# A nanobody against bacterial plastocyanin

The binder covers a surface of plastocyanin, a copper-carrying electron transfer protein, made up of exposed strands and the loops beside them. It is a nanobody of 123 residues, numbered sequentially along the chain rather than by an antibody scheme.

Target sequence: MRTMAFGPKRLEIAAGTTVTWTNNDPLVHTVTADDGSWDSGAIEPGKRWSHTFTQPGEYAFHCTPHPFMKAVVVVR

Starting binder sequence: QVQLQESGGGLVQPGGSLRLSCAASGDGFDLYDVGWYRQAPGHQRELVAVKSADGRTSYTESVKGRFTISRDNARKMVYLQMNSLKPEDTAVYYCNAKIFEFYGDTISINAYWGQGTQVTVSS

The two are predicted to dock like this:
Amino acid sequence: MRTMAFGPKRLEIAAGTTVTWTNNDPLVHTVTADDGSWDSGAIEPGKRWSHTFTQPGEYAFHCTPHPFMKAVVVVR
Amino acid sequence: QVQLQESGGGLVQPGGSLRLSCAASGDGFDLYDVGWYRQAPGHQRELVAVKSADGRTSYTESVKGRFTISRDNARKMVYLQMNSLKPEDTAVYYCNAKIFEFYGDTISINAYWGQGTQVTVSS
Repeated sequence: MRTMAFGPKRLEIAAGTTVTWTNNDPLVHTVTADDGSWDSGAIEPGKRWSHTFTQPGEYAFHCTPHPFMKAVVVVR
Repeated sequence: QVQLQESGGGLVQPGGSLRLSCAASGDGFDLYDVGWYRQAPGHQRELVAVKSADGRTSYTESVKGRFTISRDNARKMVYLQMNSLKPEDTAVYYCNAKIFEFYGDTISINAYWGQGTQVTVSS
């Protein structure tokens, strides 16, 4: 079980990692960078989208139709 | 993961009130963004209200000022107080819990839904 303080959920990865988002909800989602640098567009139910992170940094993202649904990819 | 069960729906006259309840079971309820959606016949399921894990709220415009979402993490409950009900509020109401779950280099968008409770606003 993950124990969370208030704040965005975080995934830590090495530079060069490809992250895959899988939509297991019957509703459409997006994963959209807060700074606008990438955007999956619609990820239909049962579908997935991938992005490769090459530069170290923190990349906050959200789901556009669900803006409180958010997390951060941390690239080291 | 959680399992959700709604209650509190029914038939009510225009201008009336109902309070929907959603009981959650399972682990990690406090980590989920919870909410209420509704679906009328012939329409897509639409968001009604969200109460995020960090306590923020949002409402669809047509219910602002009339509906109030709340949650009780200790009792694993989500509530929707519905006041000043209108015929256009008639729908099946669904409790929902959503989360990003992390599995290696995969992020799953996971959602859990109740079976729904009917709200009918009619004279």

At the start, the binder's CDR3 pairs backbone to backbone with the target from Thr20 to Asn24, and its side chains reach the target's Leu11, Trp21, Phe61 and Met69. CDR2 lies against the target's Phe68, and the framework meets the target's Pro26, Leu27 and His66. All structures and binding effects here come from computation, not from experiment. Every mutation is in the binder, and each mutant is built on the running best.

1. Arginine 56 to serine. This CDR2 arginine rests on the target's Phe68, with its positive charge near the target's Lys70. On a quick pass, the mutation seems to help predicted binding. Ser56 makes no lasting contact in this model, so the gain probably comes from removing repulsion between like charges. This mutant becomes the running best.

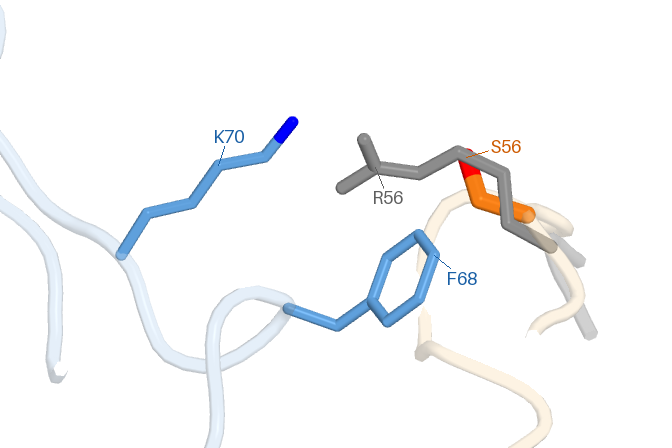
Arginine 56 to serine near the target's Phe68 and Lys70, with the old side chain gray, the new one orange and target residues blue. Dashes in these pictures mark polar contacts in a single prediction; some don't hold up in repeat predictions, and the text doesn't count them.

2. Aspartate 105 to asparagine and isoleucine 107 to aspartate. Both CDR3 residues form backbone hydrogen bonds with the target's strand at Thr20. Asp105 also touches the target's Thr17, and Ile107 lies among its Leu11, Val19, Trp21 and Phe61. With these mutations, the binder likely ranks far below the running best in predicted binding. The model finds no reliable placement. Burying a charge among hydrophobic residues is a plausible cause, though neither mutation is tested alone.

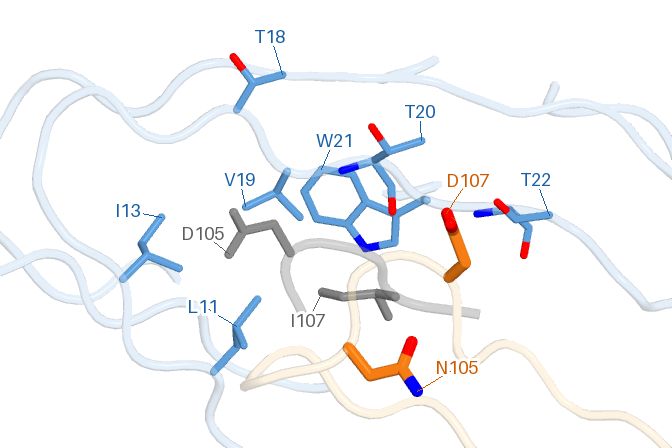
Isoleucine 107 to aspartate and aspartate 105 to asparagine, overlaid on the earlier pose by the target's Leu11, Val19 and Trp21.

3. Isoleucine 107 to histidine and isoleucine 109 to lysine. Ile107 occupies the hydrophobic patch just described, while Ile109 pairs with the target's backbone at Thr22 and Asn24 and touches its Asn23, His29 and Met69. The computed result is likely a much poorer binder than the running best. Again the placement is uncertain. Polar side chains probably lose the packing that supports the paired strands.

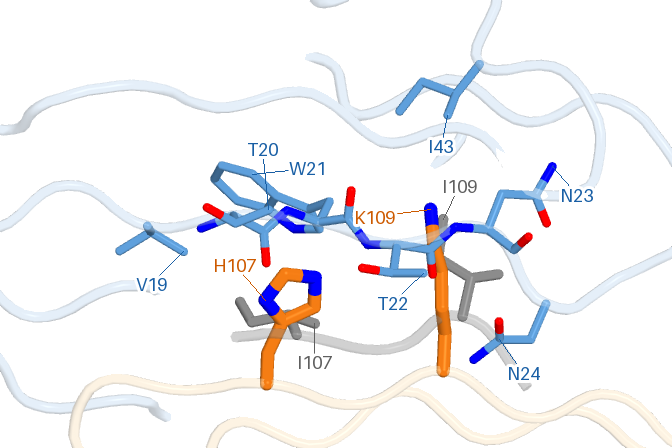
Isoleucine 107 to histidine and isoleucine 109 to lysine, overlaid on the earlier pose along the target's Val19 to Asn24.

4. Aspartate 33 to glycine and aspartate 105 to serine. Asp33 in CDR1 leans on the target's Phe68, and Asp105 sits by the target's Thr17 and Thr20. At a glance, the pair seems to hurt predicted binding. Ser105 keeps the backbone pairing and adds a hydrogen bond to the backbone of the target's Thr18, but Gly33 loses Phe68. That loss may outweigh the new bond, although the effects cannot be separated.

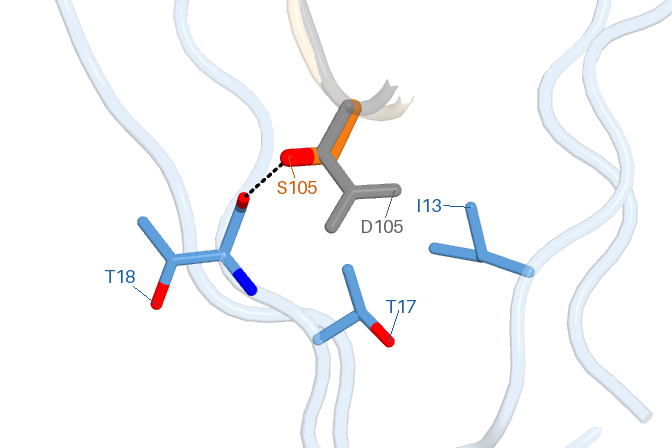
Aspartate 105 to serine beside the target's Ile13, Thr17 and Thr18.

5. Phenylalanine 100 to asparagine. This CDR3 ring nestles against the target's Phe61, Met69, Lys70 and Ala71. With asparagine, the binder is expected to rank far below the running best. Asn100 only grazes the target, and the binder's Ile107 also loses Phe61. A new salt bridge from the binder's Asp33 to the target's Lys9 does not make up for this, nor does the binder's Leu47 reaching Phe68. A small polar side chain appears to leave this hydrophobic site underfilled.

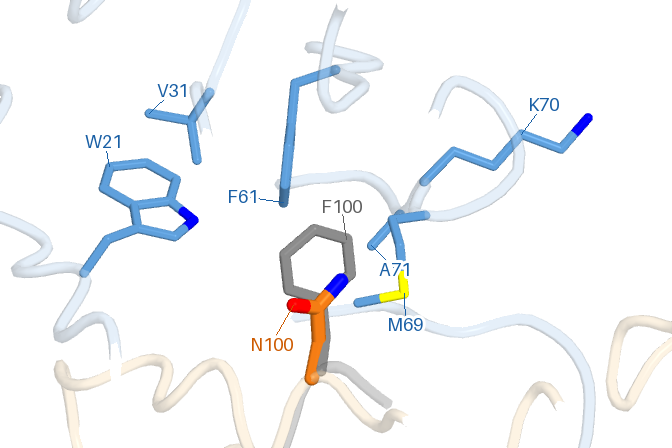
Phenylalanine 100 to asparagine among the target's Phe61, Met69, Lys70 and Ala71.

6. Serine 52 to lysine and lysine 98 to arginine. Ser52 in CDR2 brushes the target's Phe68, while Lys98 in CDR3 forms a salt bridge with the target's Asp25 and touches its Met69. The prediction is a much poorer binder than the running best. Lys52 gains a hydrogen bond to the Phe68 backbone and Arg98 keeps the salt bridge, though the binder's Ile109 loses the target's Asn23. These contacts do not explain so large a drop.

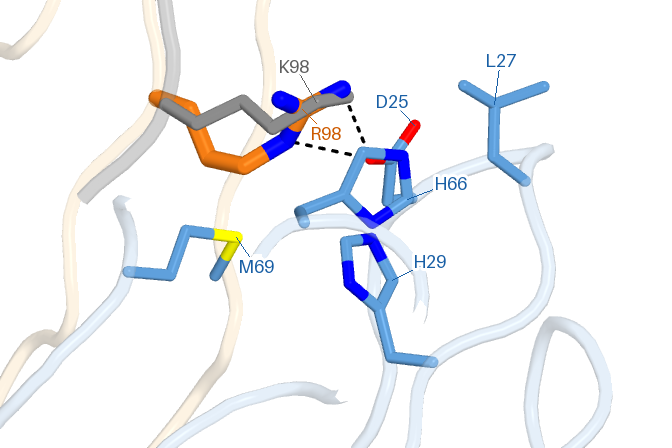
Lysine 98 to arginine near the target's Asp25, His29 and Met69.

7. Aspartate 54 to serine and serine 108 to arginine. Asp54 in CDR2 lies just within reach of the target's Lys70, and Ser108 in CDR3 skims the target's Thr22 and Asn24. On a quick pass, these mutations seem to hurt predicted binding badly. Ser54 makes no regular contact, Arg108 stays peripheral, and the binder's Ile107 loses the target's Phe61. Removing a negative charge near Lys70 may contribute, but the cause is unresolved.

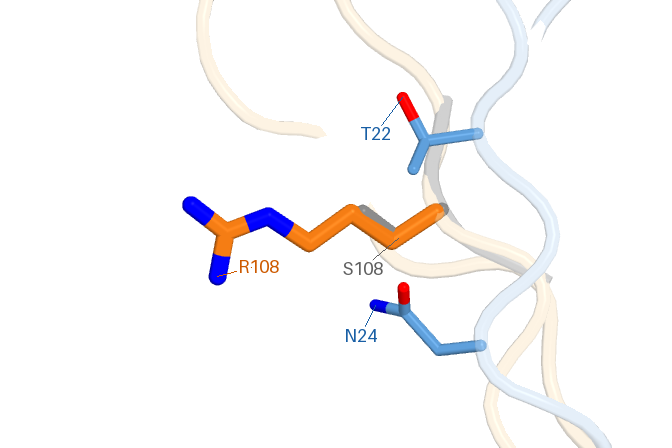
Serine 108 to arginine beside the target's Thr22 and Asn24.

8. Isoleucine 99 to leucine. This CDR3 residue has only faint contact with the target's Lys9 and Met69. With leucine, the binder likely ranks below the running best in computed binding. Leu99 still grazes Met69 but no longer Lys9. So small a change explains little; isoleucine's branching near the backbone may help hold CDR3 in an extended shape.

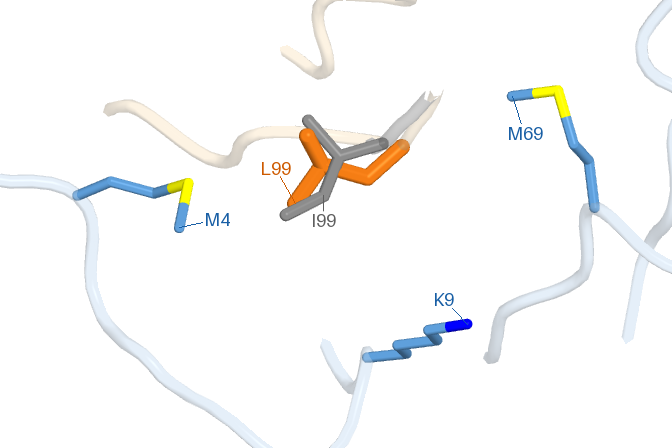
Isoleucine 99 to leucine near the target's Met4, Lys9 and Met69.

9. Alanine 111 to serine. Ala111, late in CDR3, sits against the target's Asp25. Serine here is predicted to give a poorer binder than the running best. It keeps the contact and adds a hydrogen bond to Asp25. That carboxylate already has partners in the binder's Lys98 and Trp113, so another bond may not repay the cost of stripping water from a hydroxyl.

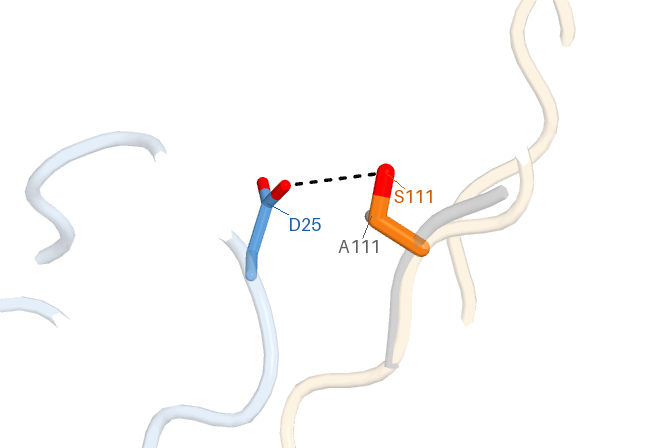
Alanine 111 to serine next to the target's Asp25.

10. Lysine 98 to threonine and phenylalanine 100 to alanine. Lys98 supplies the salt bridge to the target's Asp25, and Phe100 fills the site by the target's Phe61 and Met69. At first look, the pair seems to hurt predicted binding severely. No dependable binding arrangement emerges, probably because a charge pair and a large hydrophobic contact disappear together.

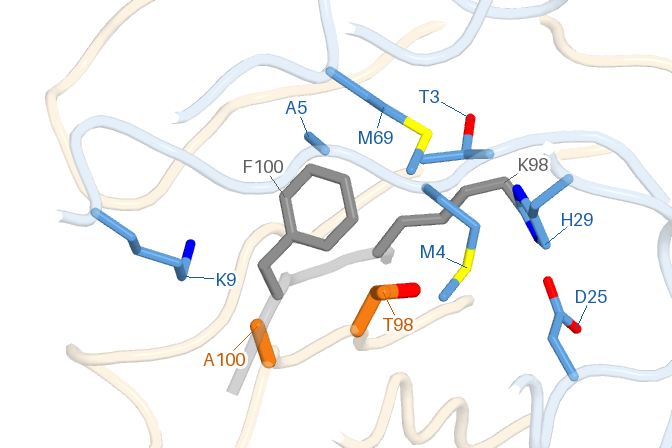
Lysine 98 to threonine and phenylalanine 100 to alanine, with the target's Lys9, Asp25, His29 and Met69.

11. Phenylalanine 100 to tryptophan and alanine 111 to arginine. The old residues contact the target's Phe61 site and its Asp25, respectively. With these mutations, the binder is expected to fall far below the running best. The model cannot place it with confidence. Both side chains grow, so crowding at either position is plausible.

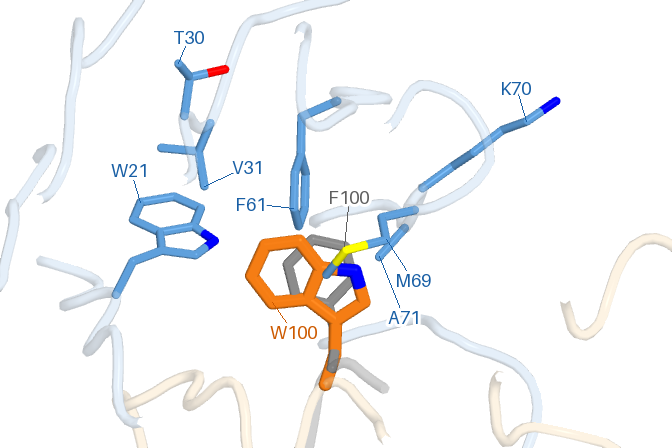
Phenylalanine 100 to tryptophan by the target's Trp21, Phe61 and Met69.

12. Aspartate 33 to asparagine. Asp33 lies against the target's Phe68. The modelled result is likely a better binder than the running best. Asn33 keeps that contact, and the binder's Phe100 gains a backbone hydrogen bond to the target's Lys9. A neutral amide of similar size probably sits more comfortably than a carboxylate beside an aromatic ring. This mutant, which also carries Ser56, becomes the running best.

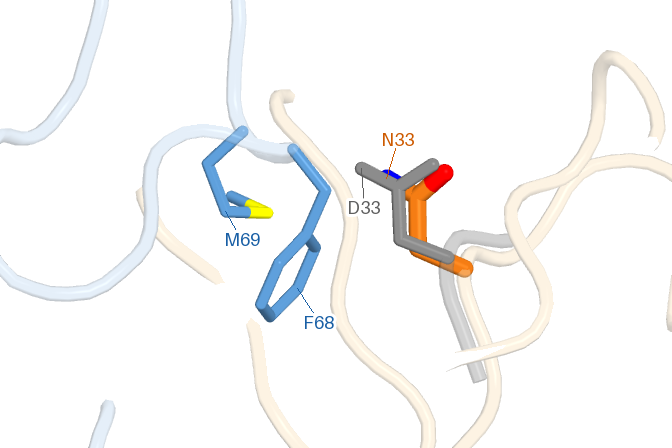
Aspartate 33 to asparagine beside the target's Phe68 and Met69.

13. Serine 108 to histidine. Ser108 makes only glancing contact with the target's Thr22 and Asn24. On a quick pass, the mutation seems neutral for predicted binding. His108 forms a hydrogen bond to Asn24, while the bond from the binder's Phe100 to the target's Lys9 disappears, and the two may cancel. The running best keeps serine.

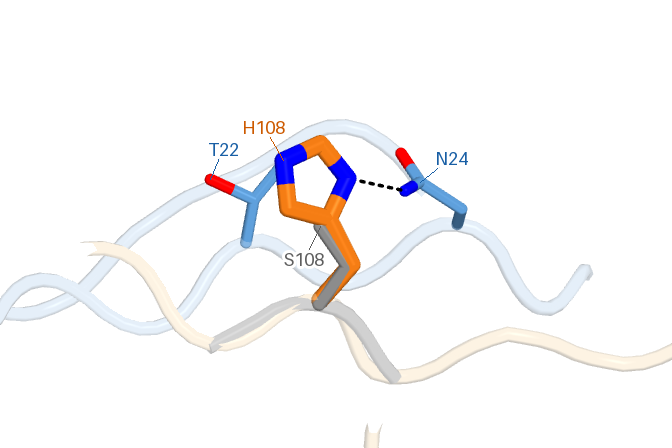
Serine 108 to histidine beside the target's Thr22 and Asn24.

14. Valine 50 to methionine and isoleucine 109 to serine. Val50 in CDR2 touches the target's Phe68, and Ile109 holds the paired strand against the target's Asn23 and His29. With both mutations, the binder likely ranks far below the running best in predicted binding. It docks differently, with Met50 at the target's Gly16 and Ser109 just reaching its Leu11. Either mutation could have unsettled the original fit.

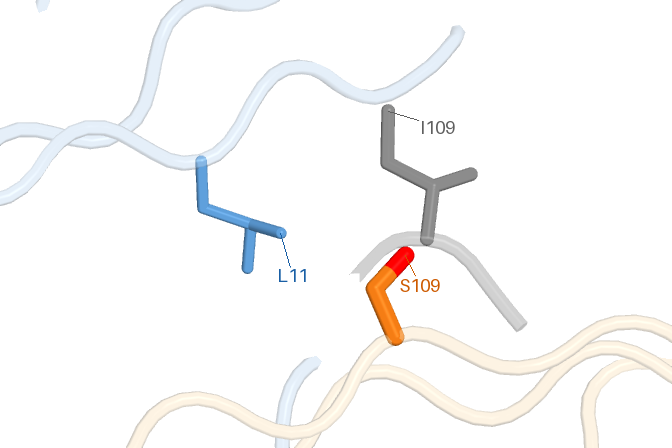
Isoleucine 109 to serine near the target's Leu11, with the earlier binder overlaid on the mutant's pose.

15. Isoleucine 99 to leucine and phenylalanine 100 to leucine. Ile99 skims the target's Lys9 and Met69, while Phe100 bonds to Lys9 through the backbone and fills the site by the target's Phe61. The computation points to a much poorer binder than the running best. The pose changes: Leu99 loses contact, and Leu100 moves to the target's Leu11 and Trp21, pairing with the backbone of its Thr22. Leu99 was unfavorable alone and may contribute here.

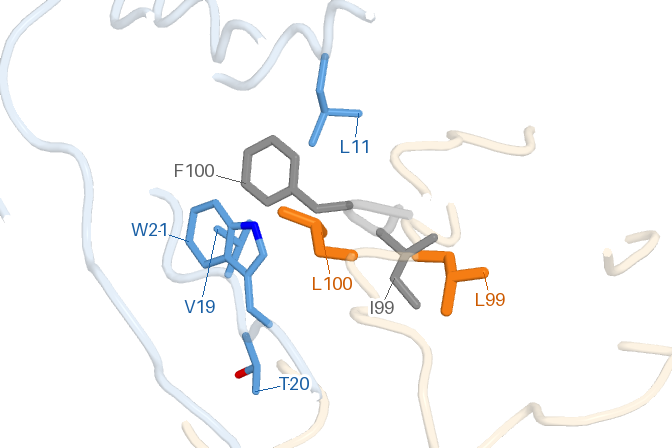
Isoleucine 99 to leucine and phenylalanine 100 to leucine near the target's Leu11 and Trp21, with the earlier binder overlaid on the mutant's pose.

16. Serine 58 to lysine and phenylalanine 100 to leucine. Ser58 in CDR2 has no consistent contact in the running best, and Phe100 touches the target's Phe61, Met69, Lys70 and Ala71. At a glance, the pair seems to help predicted binding. Lys58 reaches the target's Pro67 and Phe68, probably using the hydrocarbon part of its long side chain. Leu100 keeps the backbone bond to the target's Lys9 and its former packing, apart from Ala71. Leucine can therefore fit here with Ile99 intact, though neither mutation can take the credit alone. Both enter the running best.

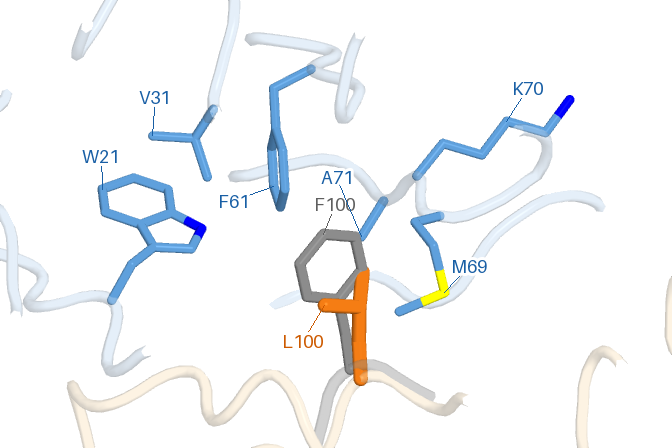
Phenylalanine 100 to leucine among the target's Phe61, Met69, Lys70 and Ala71.

17. Serine 52 to asparagine and isoleucine 109 to leucine. Ser52 rests against the target's Phe68, and Ile109 lies on the target's Asn23 and His29. With these mutations, the binder is expected to rank far below the running best. Asn52 retains Phe68, and Leu109 keeps the backbone pairing but trades Asn23 for the target's Asp25 and Met69. The binder's Asn33, Tyr37 and Leu47 each lose an interaction with the target's loop from His66 to Phe68, suggesting that one or both mutations disturb the fit there.

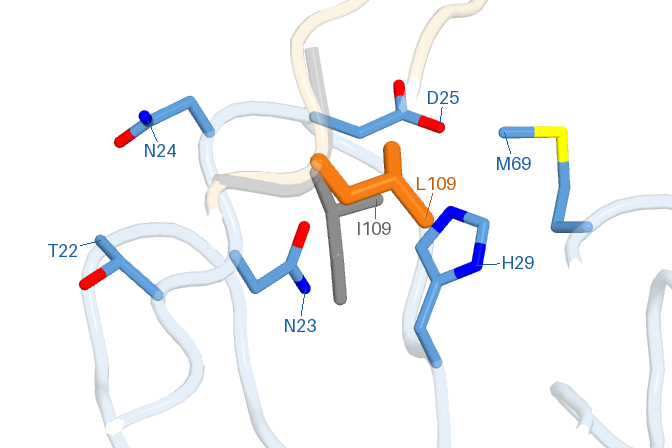
Isoleucine 109 to leucine near the target's Asn23, Asp25, His29 and Met69.

The best design overall is mutant 16, which carries aspartate 33 to asparagine, arginine 56 to serine, serine 58 to lysine and phenylalanine 100 to leucine. It is predicted to bind far better than the starting design, and its interface is modelled with confidence.

Final binder sequence: QVQLQESGGGLVQPGGSLRLSCAASGDGFDLYNVGWYRQAPGHQRELVAVKSADGSTKYTESVKGRFTISRDNARKMVYLQMNSLKPEDTAVYYCNAKILEFYGDTISINAYWGQGTQVTVSS

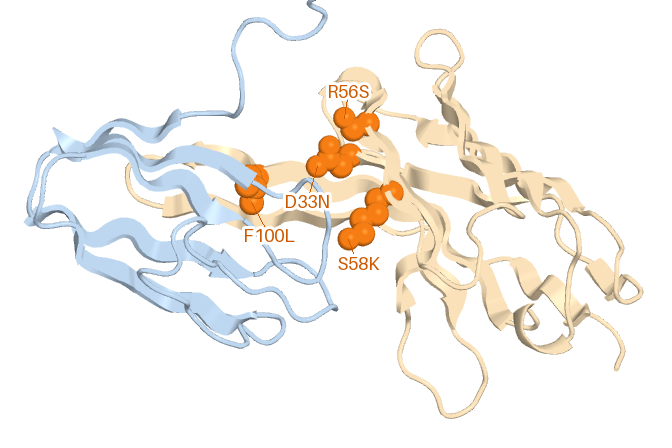
The whole final complex, with the target pale blue, the binder pale orange and the side chains that differ from the start as orange spheres.

Against this target, the predictions favor a CDR3 that pairs with the backbone from Thr20 to Asn24 and is anchored by hydrophobic side chains. The binder's Ile107 covers the target's Leu11, Val19, Trp21 and Phe61, with Phe102 nearby on Leu11, and the binder's Ile109 covers the target's Asn23 and His29. Every mutant that replaces either isoleucine fares far worse, though always with a second mutation present. Binder position 100 suits phenylalanine or leucine, with isoleucine kept at 99. The target's Asp25 is best served by the binder's Lys98 and Trp113, with a small nonpolar Ala111 alongside.

Around the target's Pro67 and Phe68, the predictions favor neutral Asn33, compact Val50, Ser52 and Ser56, and the longer reach of Lys58, while the binder's Tyr37 holds the target's Leu27 and His66. They argue against arginine at 56 near the target's Lys70, polar side chains at the hydrophobic anchors, and counting on an extra hydrogen bond alone to improve binding.